Side-chain swaps in a nanobody against a Verrucomicrobiota globin

Target globin: MTFGEPALRCRVDLQTTTDSLFERLGGRPQLMRLLRHFYADVRQHQEIGPIFAAQISDWPAHLEKIGNFWSNVTGGPMRYDGPMPQRHFPLGLEPRHFEAWLDLWRRNCRIYLAPGEADEMIAAAEAIGERLRWLIGRNQAAGA

Starting nanobody (VHH): EVQLVESGGGLVQAGGSLRLSCVASGISIGTGLMAWYRQPPGNERDWVATIFLRSTYYADSVKGRFTVSRDNAKNTLYLQMNSLEPEDTATYYCWDWFDGIWGQGTLVTVSS

In silico complex, binder last:
């Protein structure tokens, strides 16, 4: 497994923390179940679905990268597949696209996770969303 | 622009302690997925510790000896290294997962 920056190679290190959010979720199988349901909703969404469809052709591979990211965030096996997948969010994202994405995430977390774990996963996604809004603002300013 | 600048490395005797700093600019570390990695001479870069929100995670080789923390007011990530061993000798790097940015590194040498 290769970490992102040129000429740098990083060892994959499997965390063994027994009380991690990753383990409380039910490990990789339950994480991927959440992600499959969430991205099914994303793909069907009227506004954001077409944006993702324009840029993603191999959904199983994309979901694996997203799973690796969330594994890292939640204390599961540490993997680095380059910049976080949300950094590759399609050009033209607007604040309302983020709100739609977050609403779908909140809904899916509340459906498929226990309440405490859902709250933690929602907080993580909200922090990530804040970073994505910043990136969109920077790109729009540069593109003007 | 986003920058990460590590400092605090140096020569220390085995059993000693050091605290590394990573000052971030252009981003807020409070919402970042931040990590410390280290690269021993002639070897691959190894993961050391991660901090995201209120959670911290450590490689087994440093657990109990190293502590990652941050000061959001100073936009600075820290690595407190205690009970240092010669095998901890490496260049230590700060990493921001979200932007894919590494710092320049700071060298730690632990003498016996």
């Amino acid at each position: 497994m290769t970490f992102g920056e040129p000429a740098l190679r990083c060892r994959v290190d499997l965390q063994t923390t027994t009380d991690s959010l990753f383990e409380r979720l039910g490990g990789r199988p339950q994480l991927m179940r959440l992600l499959r349901h969430f991205y099914a909703d994303v793909r069907q969404h009227q506004e954001i679905g077409p944006i993702f469809a324009a840029q993603i052709s191999d959904w199983p591979a994309h979901l694996e990268k997203i799973g690796n990211f969330w594994s890292n965030v939640t204390g599961g096996p540490m993997r680095y597949d380059g910049p976080m997948p949300q950094r590759h969010f399609p050009l033209g994202l607007e604040p309302r696209h983020f709100e739609a994405w977050l609403d779908l995430w909140r809904r899916n977390c509340r459906i498929y996770l226990a309440p405490g774990e859902a709250d933690e996963m929602i907080a993580a996604a909200e922090a990530i969303g804040e970073r994505l809004r910043w990136l969109i603002g920077r790109n729009q300013a540069a593109g003007a | 622009e986003v920058q990460l600048v590590e400092s605090g490395g140096g020569l220390v005797q085995a059993g000693g302690s050091l605290r590394l700093s990573c000052v971030a600019s252009g981003i807020s570390i409070g919402t970042g997925l931040m990590a410390w990695y280290r690269q021993p001479p002639g070897n691959e870069r190894d993961w050391v510790a991660t901090i995201f929100l209120r959670s911290t995670y450590y490689a087994d080789s440093v657990k109990g000896r190293f502590t990652v923390s941050r000061d959001n007011a100073k936009n600075t990530l820290y690595l407190q290294m205690n009970s240092l061993e010669p095998e901890d000798t490496a260049t230590y790097y700060c990493w921001d997962w979200f932007d894919g940015i590494w710092g320049q590194g700071t060298l730690v040498t632990v003498s016996s």

The site was mostly helical, running from the globin's Phe69, Val73 and the loop bearing Met78 and Tyr80 to a helix carrying Ala124, Ile128, Arg131 and Leu135. In the starting binder, CDR2 lay against target Val73 and Ala124, while CDR1 and CDR3 both reached target Phe69 and Arg131. Numbering is sequential along each chain and follows no antibody scheme. All structures and binding effects here, however plausible, were computed and not measured.

1. The I29R+D99G variant was predicted to bind less strongly than the running best, the starting design. Binder Ile29 in CDR1 had made no lasting contact, while Asp99 in CDR3 had formed a salt bridge with target Arg131. The variant could not be placed reliably on the globin, and neither swap could be singled out as the cause.

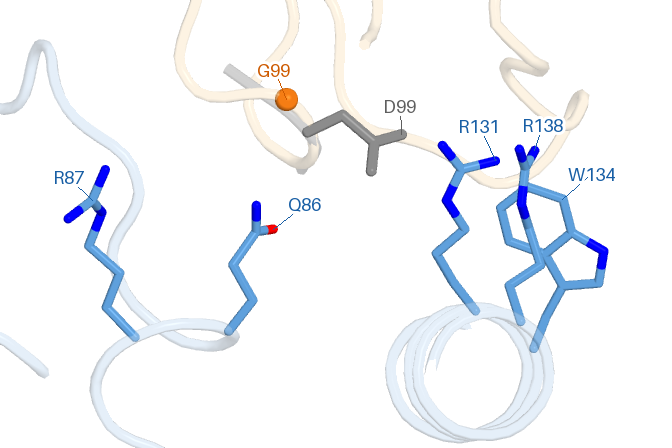
D99G near target Arg131 and Trp134, with the old side chain in gray, the new in orange and target residues in blue. Each close-up shows one of several predicted models, with close polar atoms joined by dashes; a bond that most other predictions lack is treated as absent in the text.

2. The F52Y+L53Y change seemed to hurt predicted binding badly. In the binder's CDR2, Phe52 had rested against target Val73, Ala124 and Ile128, and Leu53 against target Ala124 and Ala127. No dependable complex emerged. This nonpolar patch may have had little room for larger side chains and no good partner for their hydroxyls.

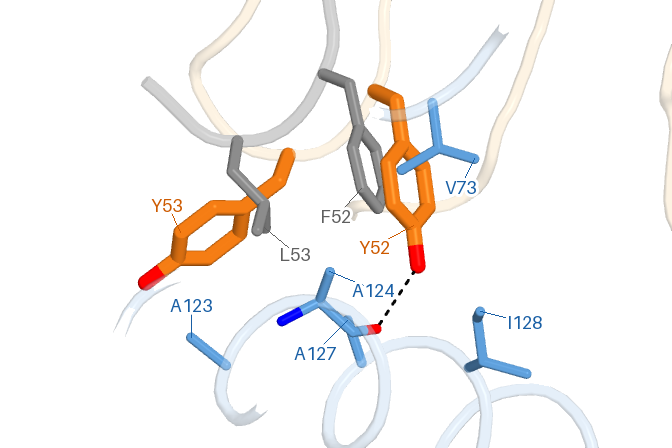
F52Y+L53Y beside target Val73, Ala124, Ala127 and Ile128.

3. G32A+F98L rendered the binder more potent in the prediction, and this variant became the running best. Binder position 32 in CDR1 made no persistent contact as glycine or alanine. In CDR3, Leu98 kept the phenylalanine's contacts with target Met84 and Arg131 but not Leu132, and binder Phe52 gained target Ala127. Alanine may have steadied its loop, or leucine may have fitted more easily; the two were not tested apart.

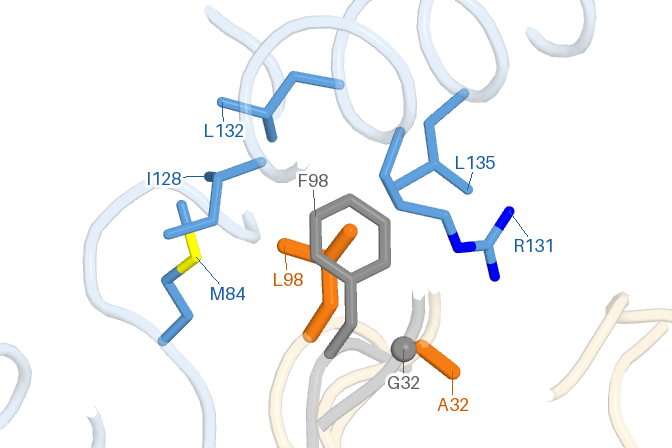
G32A+F98L with target Met84, Arg131 and Leu132.

4. With W97F, the modelled binder gripped the target about the same, so the running best stood. In CDR3, Phe97 touched target Asn72 and Met78 as the tryptophan had, but lost a backbone hydrogen bond to target Met84. Binder Leu98 picked up target Phe69. The smaller aromatic ring apparently sufficed here.

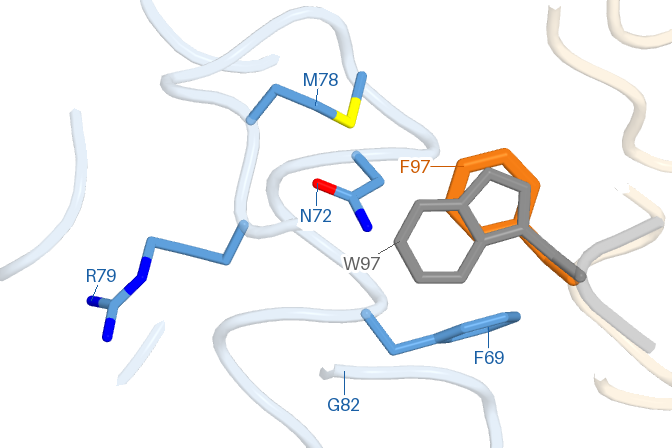
W97F among target Phe69, Asn72 and Met78.

5. The Y57F+D99Y swaps were computed to leave the binder far less able to bind. Binder Tyr57 in CDR2 had lain against target Ser20, Thr74 and Gly75. Binder Asp99 had paired with target Arg131 and made a backbone hydrogen bond to target Arg87. Without a trustworthy structure, the missing hydroxyl at 57 could not be weighed against the bulky, uncharged ring at 99.

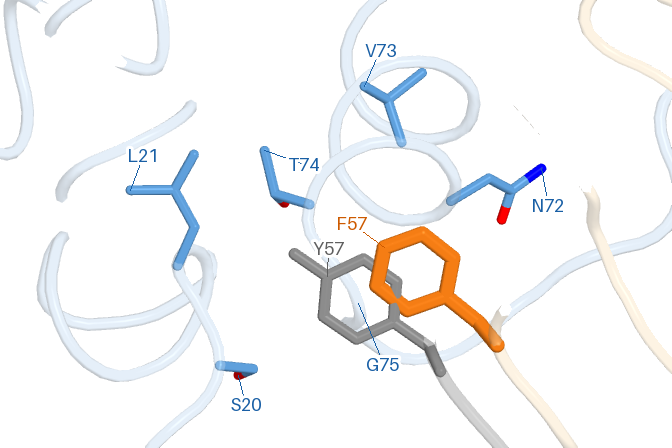
Y57F beside target Ser20, Thr74 and Gly75.

6. Given I27A+L98R, the variant was expected to fall far short of the running best, and it found no convincing position on the globin. Binder Ile27 in CDR1 and Leu98 in CDR3 had both leaned on target Arg131, the leucine also on target Met84. Alanine offered less nonpolar surface and arginine brought a like charge near the target's own, so either could have been costly.

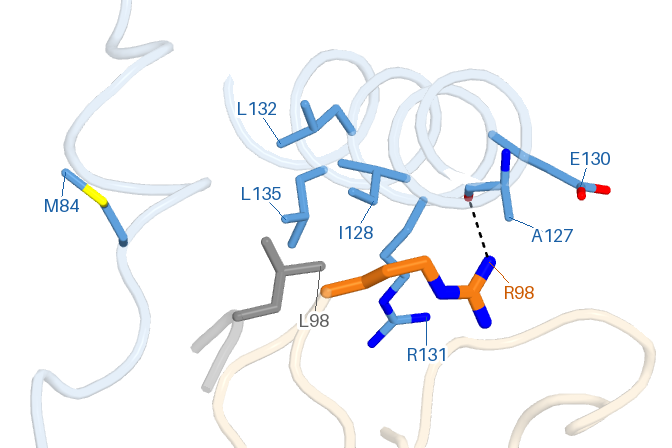
L98R near target Met84, Ile128 and Arg131.

7. Assessed for binding, the Y57I variant was predicted to bind far less strongly than the running best. It removed the binder ring that had covered target Ser20, Thr74 and Gly75, and its placement became uncertain. A flat ring probably suited these small residues and their exposed backbone better than a short, branched side chain did.

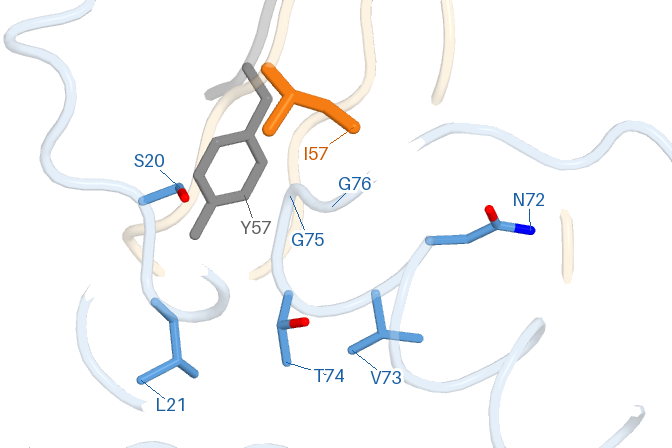
Y57I with target Ser20, Val73, Thr74 and Gly75.

8. The L98Q change appeared to do great harm to computed binding, leaving no reliable complex. Binder Leu98 had nestled against target Met84 and Arg131. Glutamine is similar in size but ends in a polar amide, which is costly to bury without hydrogen-bond partners, so the position likely needed a nonpolar side chain.

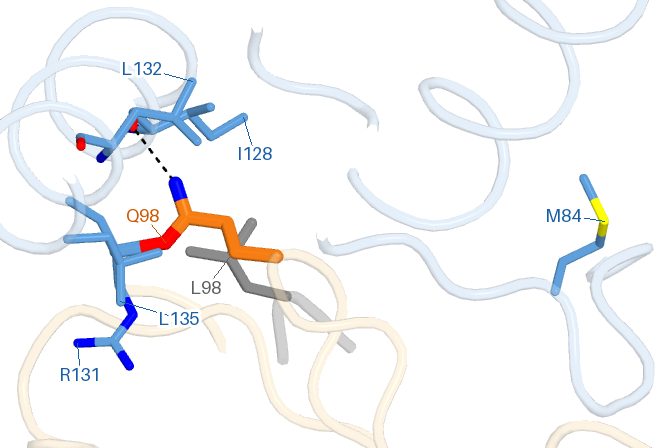
L98Q among target Met84, Arg131 and Leu132.

9. Y57L made the binder much less potent in the prediction. Once more, the loss of the tyrosine facing target Ser20, Thr74 and Gly75 left the binding arrangement unresolved. Leucine branches farther from the backbone than isoleucine, so their shared result pointed to the missing ring or its hydroxyl more than to the branching.

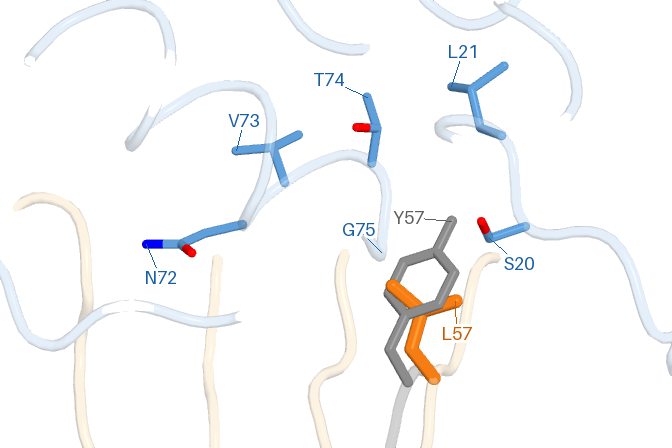
Y57L near target Ser20, Leu21, Thr74 and Gly75.

10. With W97F+D99L, the binder was predicted to grip the target better, and both swaps were carried forward. Binder Phe97 kept target Asn72 but lost Met78 and the backbone bond to Met84. Binder Leu99 gave up the aspartate's bonds to target Arg131 and Arg87 and settled against target Leu135. The nanobody shifted: its Ser28 gained a backbone hydrogen bond to target Arg131, its Ala32 met the same arginine, and its Leu33 reached target Val73. Binder Ile27, Trp95 and Leu98 lost target Arg131, Gly82 and Met84, respectively. Since W97F alone had been neutral, the gain probably came from the nonpolar leucine, alone or in concert with Phe97.

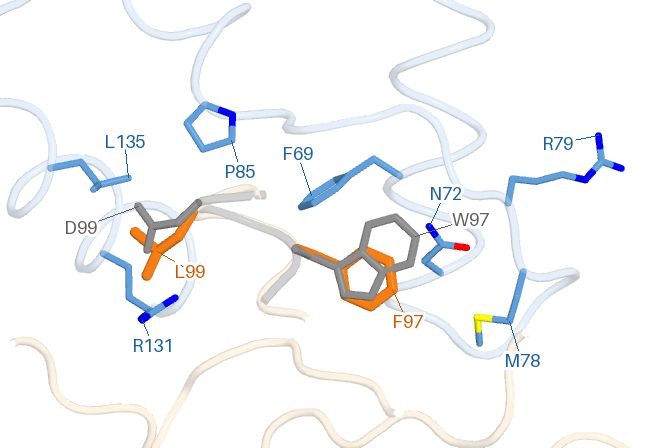
W97F+D99L with target Asn72, Met78, Arg131 and Leu135.

11. The D96G+L99V swaps were expected to leave the binder much less able to bind. In CDR3, Asp96 had supplied the remaining salt bridge to target Arg131, and Leu99 had touched target Leu135. No credible complex was obtained. The lost charge, a floppier loop and valine's shorter reach were all possible causes.

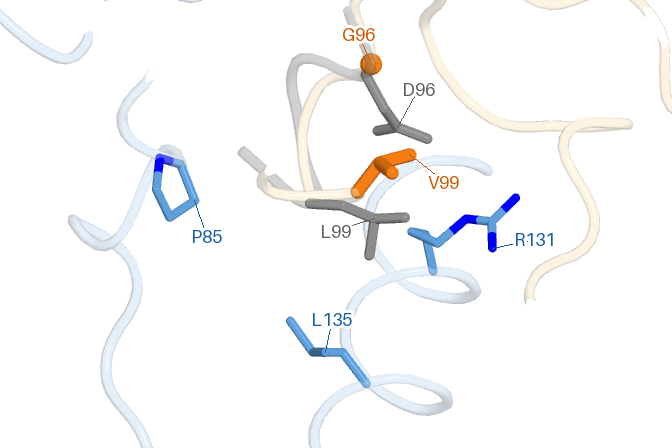
D96G+L99V beside target Pro85, Arg131 and Leu135.

12. Given F52V+Y57M, predicted binding fell far below that of the running best. Binder Phe52 had spanned target Val73, Ala124, Ala127 and Ile128, whereas valine reached only Val73. Binder Met57 kept target Gly75 but lost Ser20 and Thr74, including the tyrosine's hydrogen bond to the Thr74 backbone. The nanobody moved, and its Leu33 traded target Val73 for Ile128. Together, the two CDR2 rings seemed to provide coverage that these replacements could not.

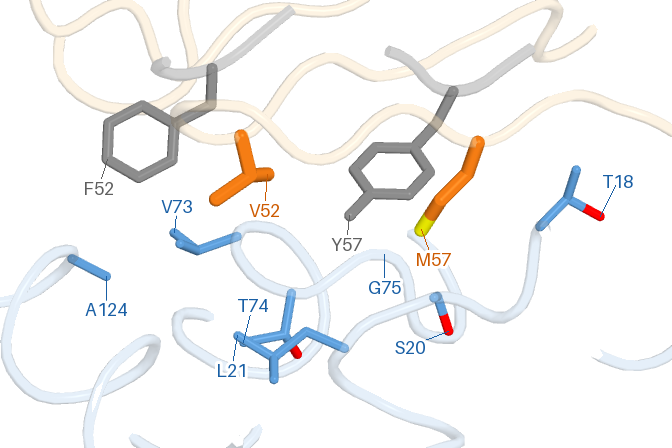
F52V+Y57M with target Ser20, Val73, Thr74, Gly75 and Ala124.

13. The T31N+L98G variant was computed to bind less strongly than the running best. In CDR1, Thr31 had only grazed target Ala127 and Arg131, and asparagine formed a hydrogen bond to target Glu130. Binder Leu98 had pressed against target Pro85, Arg131 and Leu132, but glycine merely brushed Arg131 and Leu135 in a shifted complex. The lost packing plausibly outweighed the new bond.

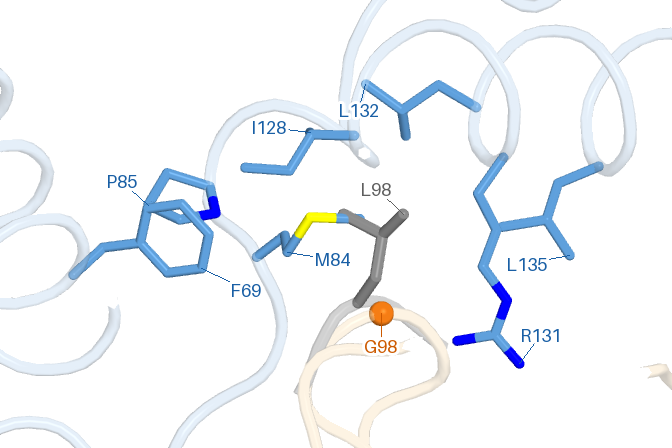
L98G near target Pro85, Arg131, Leu132 and Leu135.

14. The L99E change seemed to hurt modelled binding. Binder Glu99 still touched target Leu135, and added salt bridges to target Arg131 and Arg138 and a backbone hydrogen bond to target Arg87. However, the nanobody shifted and CDR1 loosened: its Ile27 left target Trp134, and its Ser28 and Ala32 left target Arg131. Surface salt bridges compete with water and may not have repaid those losses.

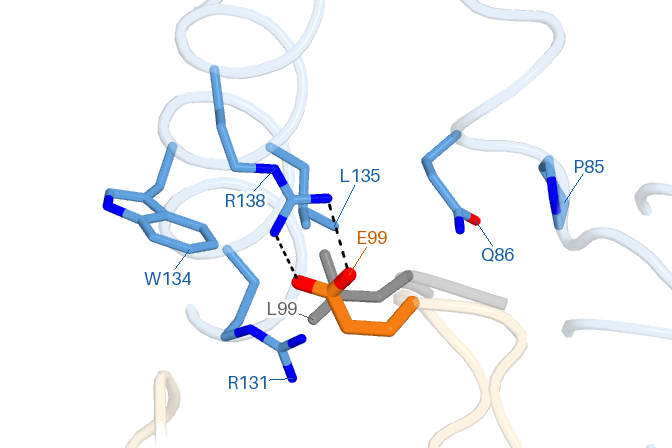
L99E among target Arg131, Trp134, Leu135 and Arg138.

15. L53F rendered the binder less potent in the prediction. At this CDR2 position, both side chains lay on target Ala127, and binder Thr31 and Trp95 even gained packing against target Ala127 and Pro83, respectively. The contacts did not explain the decline.

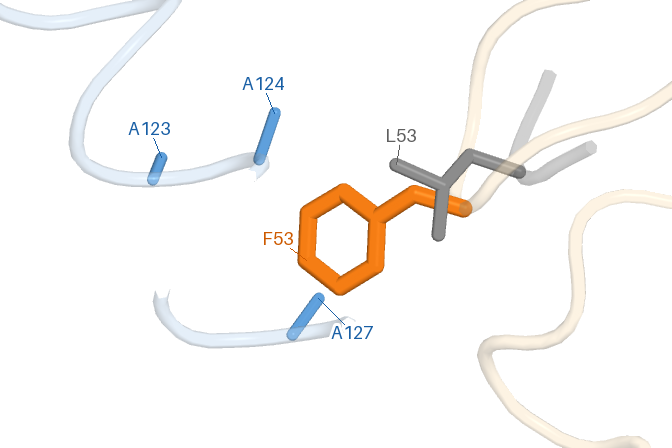
L53F beside target Ala123, Ala124 and Ala127.

16. With L33R+F97L, the modelled binder gripped the target far worse. In CDR1, Leu33 had sat on target Phe69 and Val73; arginine kept Val73, lost Phe69 and hydrogen-bonded to target Asn72. Binder Leu97 met target Met84 in place of Asn72, and as the nanobody moved, its framework Trp102 left target Tyr80. A charge at a nonpolar patch or the loss of the aromatic ring could have been responsible.

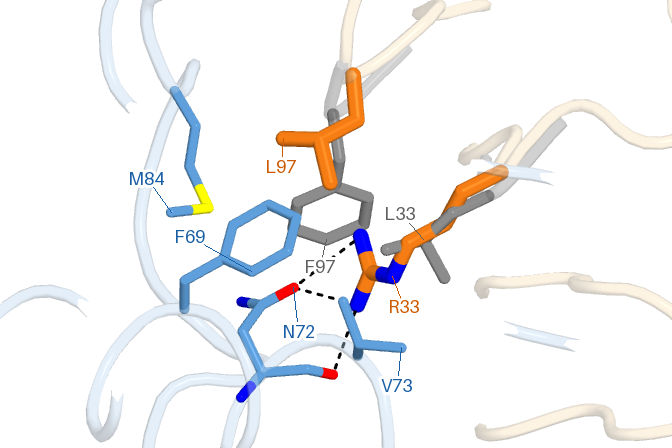
L33R+F97L with target Phe69, Asn72, Val73 and Met84.

17. The L33P swap was predicted to leave the binder better able to bind, and it joined the running best. Binder Pro33 kept target Val73 and released Phe69. Binder Ile27 regained target Arg131, binder Ile29 formed a backbone hydrogen bond to it, and binder Leu53 reached target Ala123. Binder Ala32 and Leu98 lost target Arg131 and Leu132, respectively. Proline restricts the backbone and may have held CDR1 in a shape suited to the arginine.

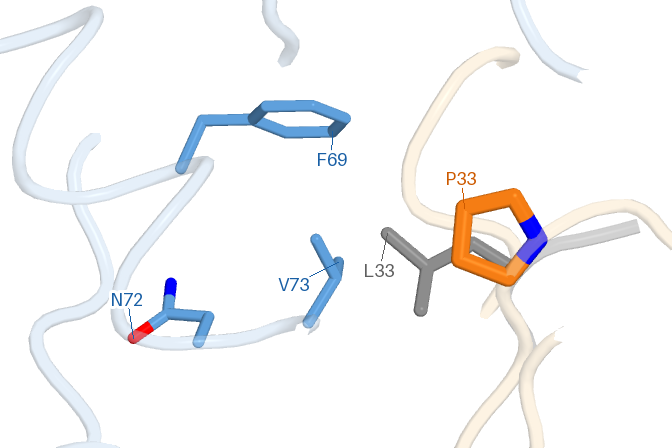
L33P near target Phe69, Asn72 and Val73.

The best design overall carried G32A+L33P+W97F+F98L+D99L. It was predicted to bind far better than the starting nanobody, with a confidently modelled interface.

Final sequence: EVQLVESGGGLVQAGGSLRLSCVASGISIGTAPMAWYRQPPGNERDWVATIFLRSTYYADSVKGRFTVSRDNAKNTLYLQMNSLEPEDTATYYCWDFLLGIWGQGTLVTVSS

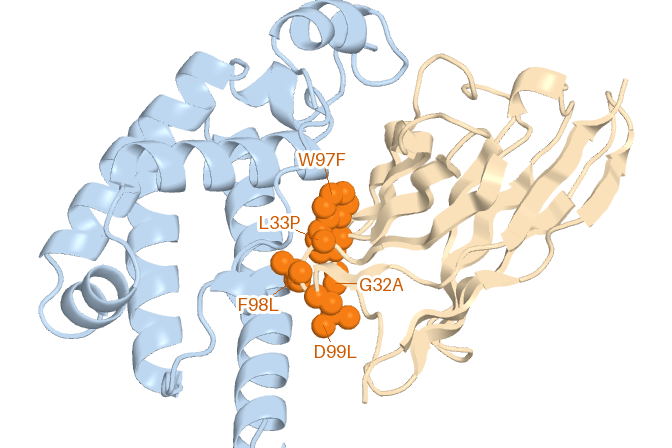
The whole final complex, with the target in pale blue, the binder in pale orange and the side chains that differ from the start as orange spheres.

The predictions favored a binder that surrounded target Arg131 and covered the nonpolar surface beside it. In the final design, that arginine received a salt bridge from binder Asp96, backbone hydrogen bonds from binder Ser28 and Ile29, and packing from binder Ile27 and Leu98. In CDR3, the preference was for leucine at 98, leucine at 99 facing target Leu135, and an aromatic ring at 97. In CDR1, it was for proline at 33 against target Val73. CDR2 did best with Phe52 over target Val73, Ala124 and Ile128, Leu53 on the helix's alanines, and Tyr57 along target Thr74 and Gly75. Binder Trp47, Trp95 and Trp102 covered target Met78 and Tyr80 but were never varied.

Single swaps argued against aliphatic residues at binder position 57, glutamine at 98, glutamate at 99 and phenylalanine at 53. Paired swaps cast less certain doubt on arginine at 33 or 98, glycine at 96 or 98, and replacing Phe52. Added hydrogen bonds and salt bridges did not reliably improve predicted binding when they came at the expense of existing packing.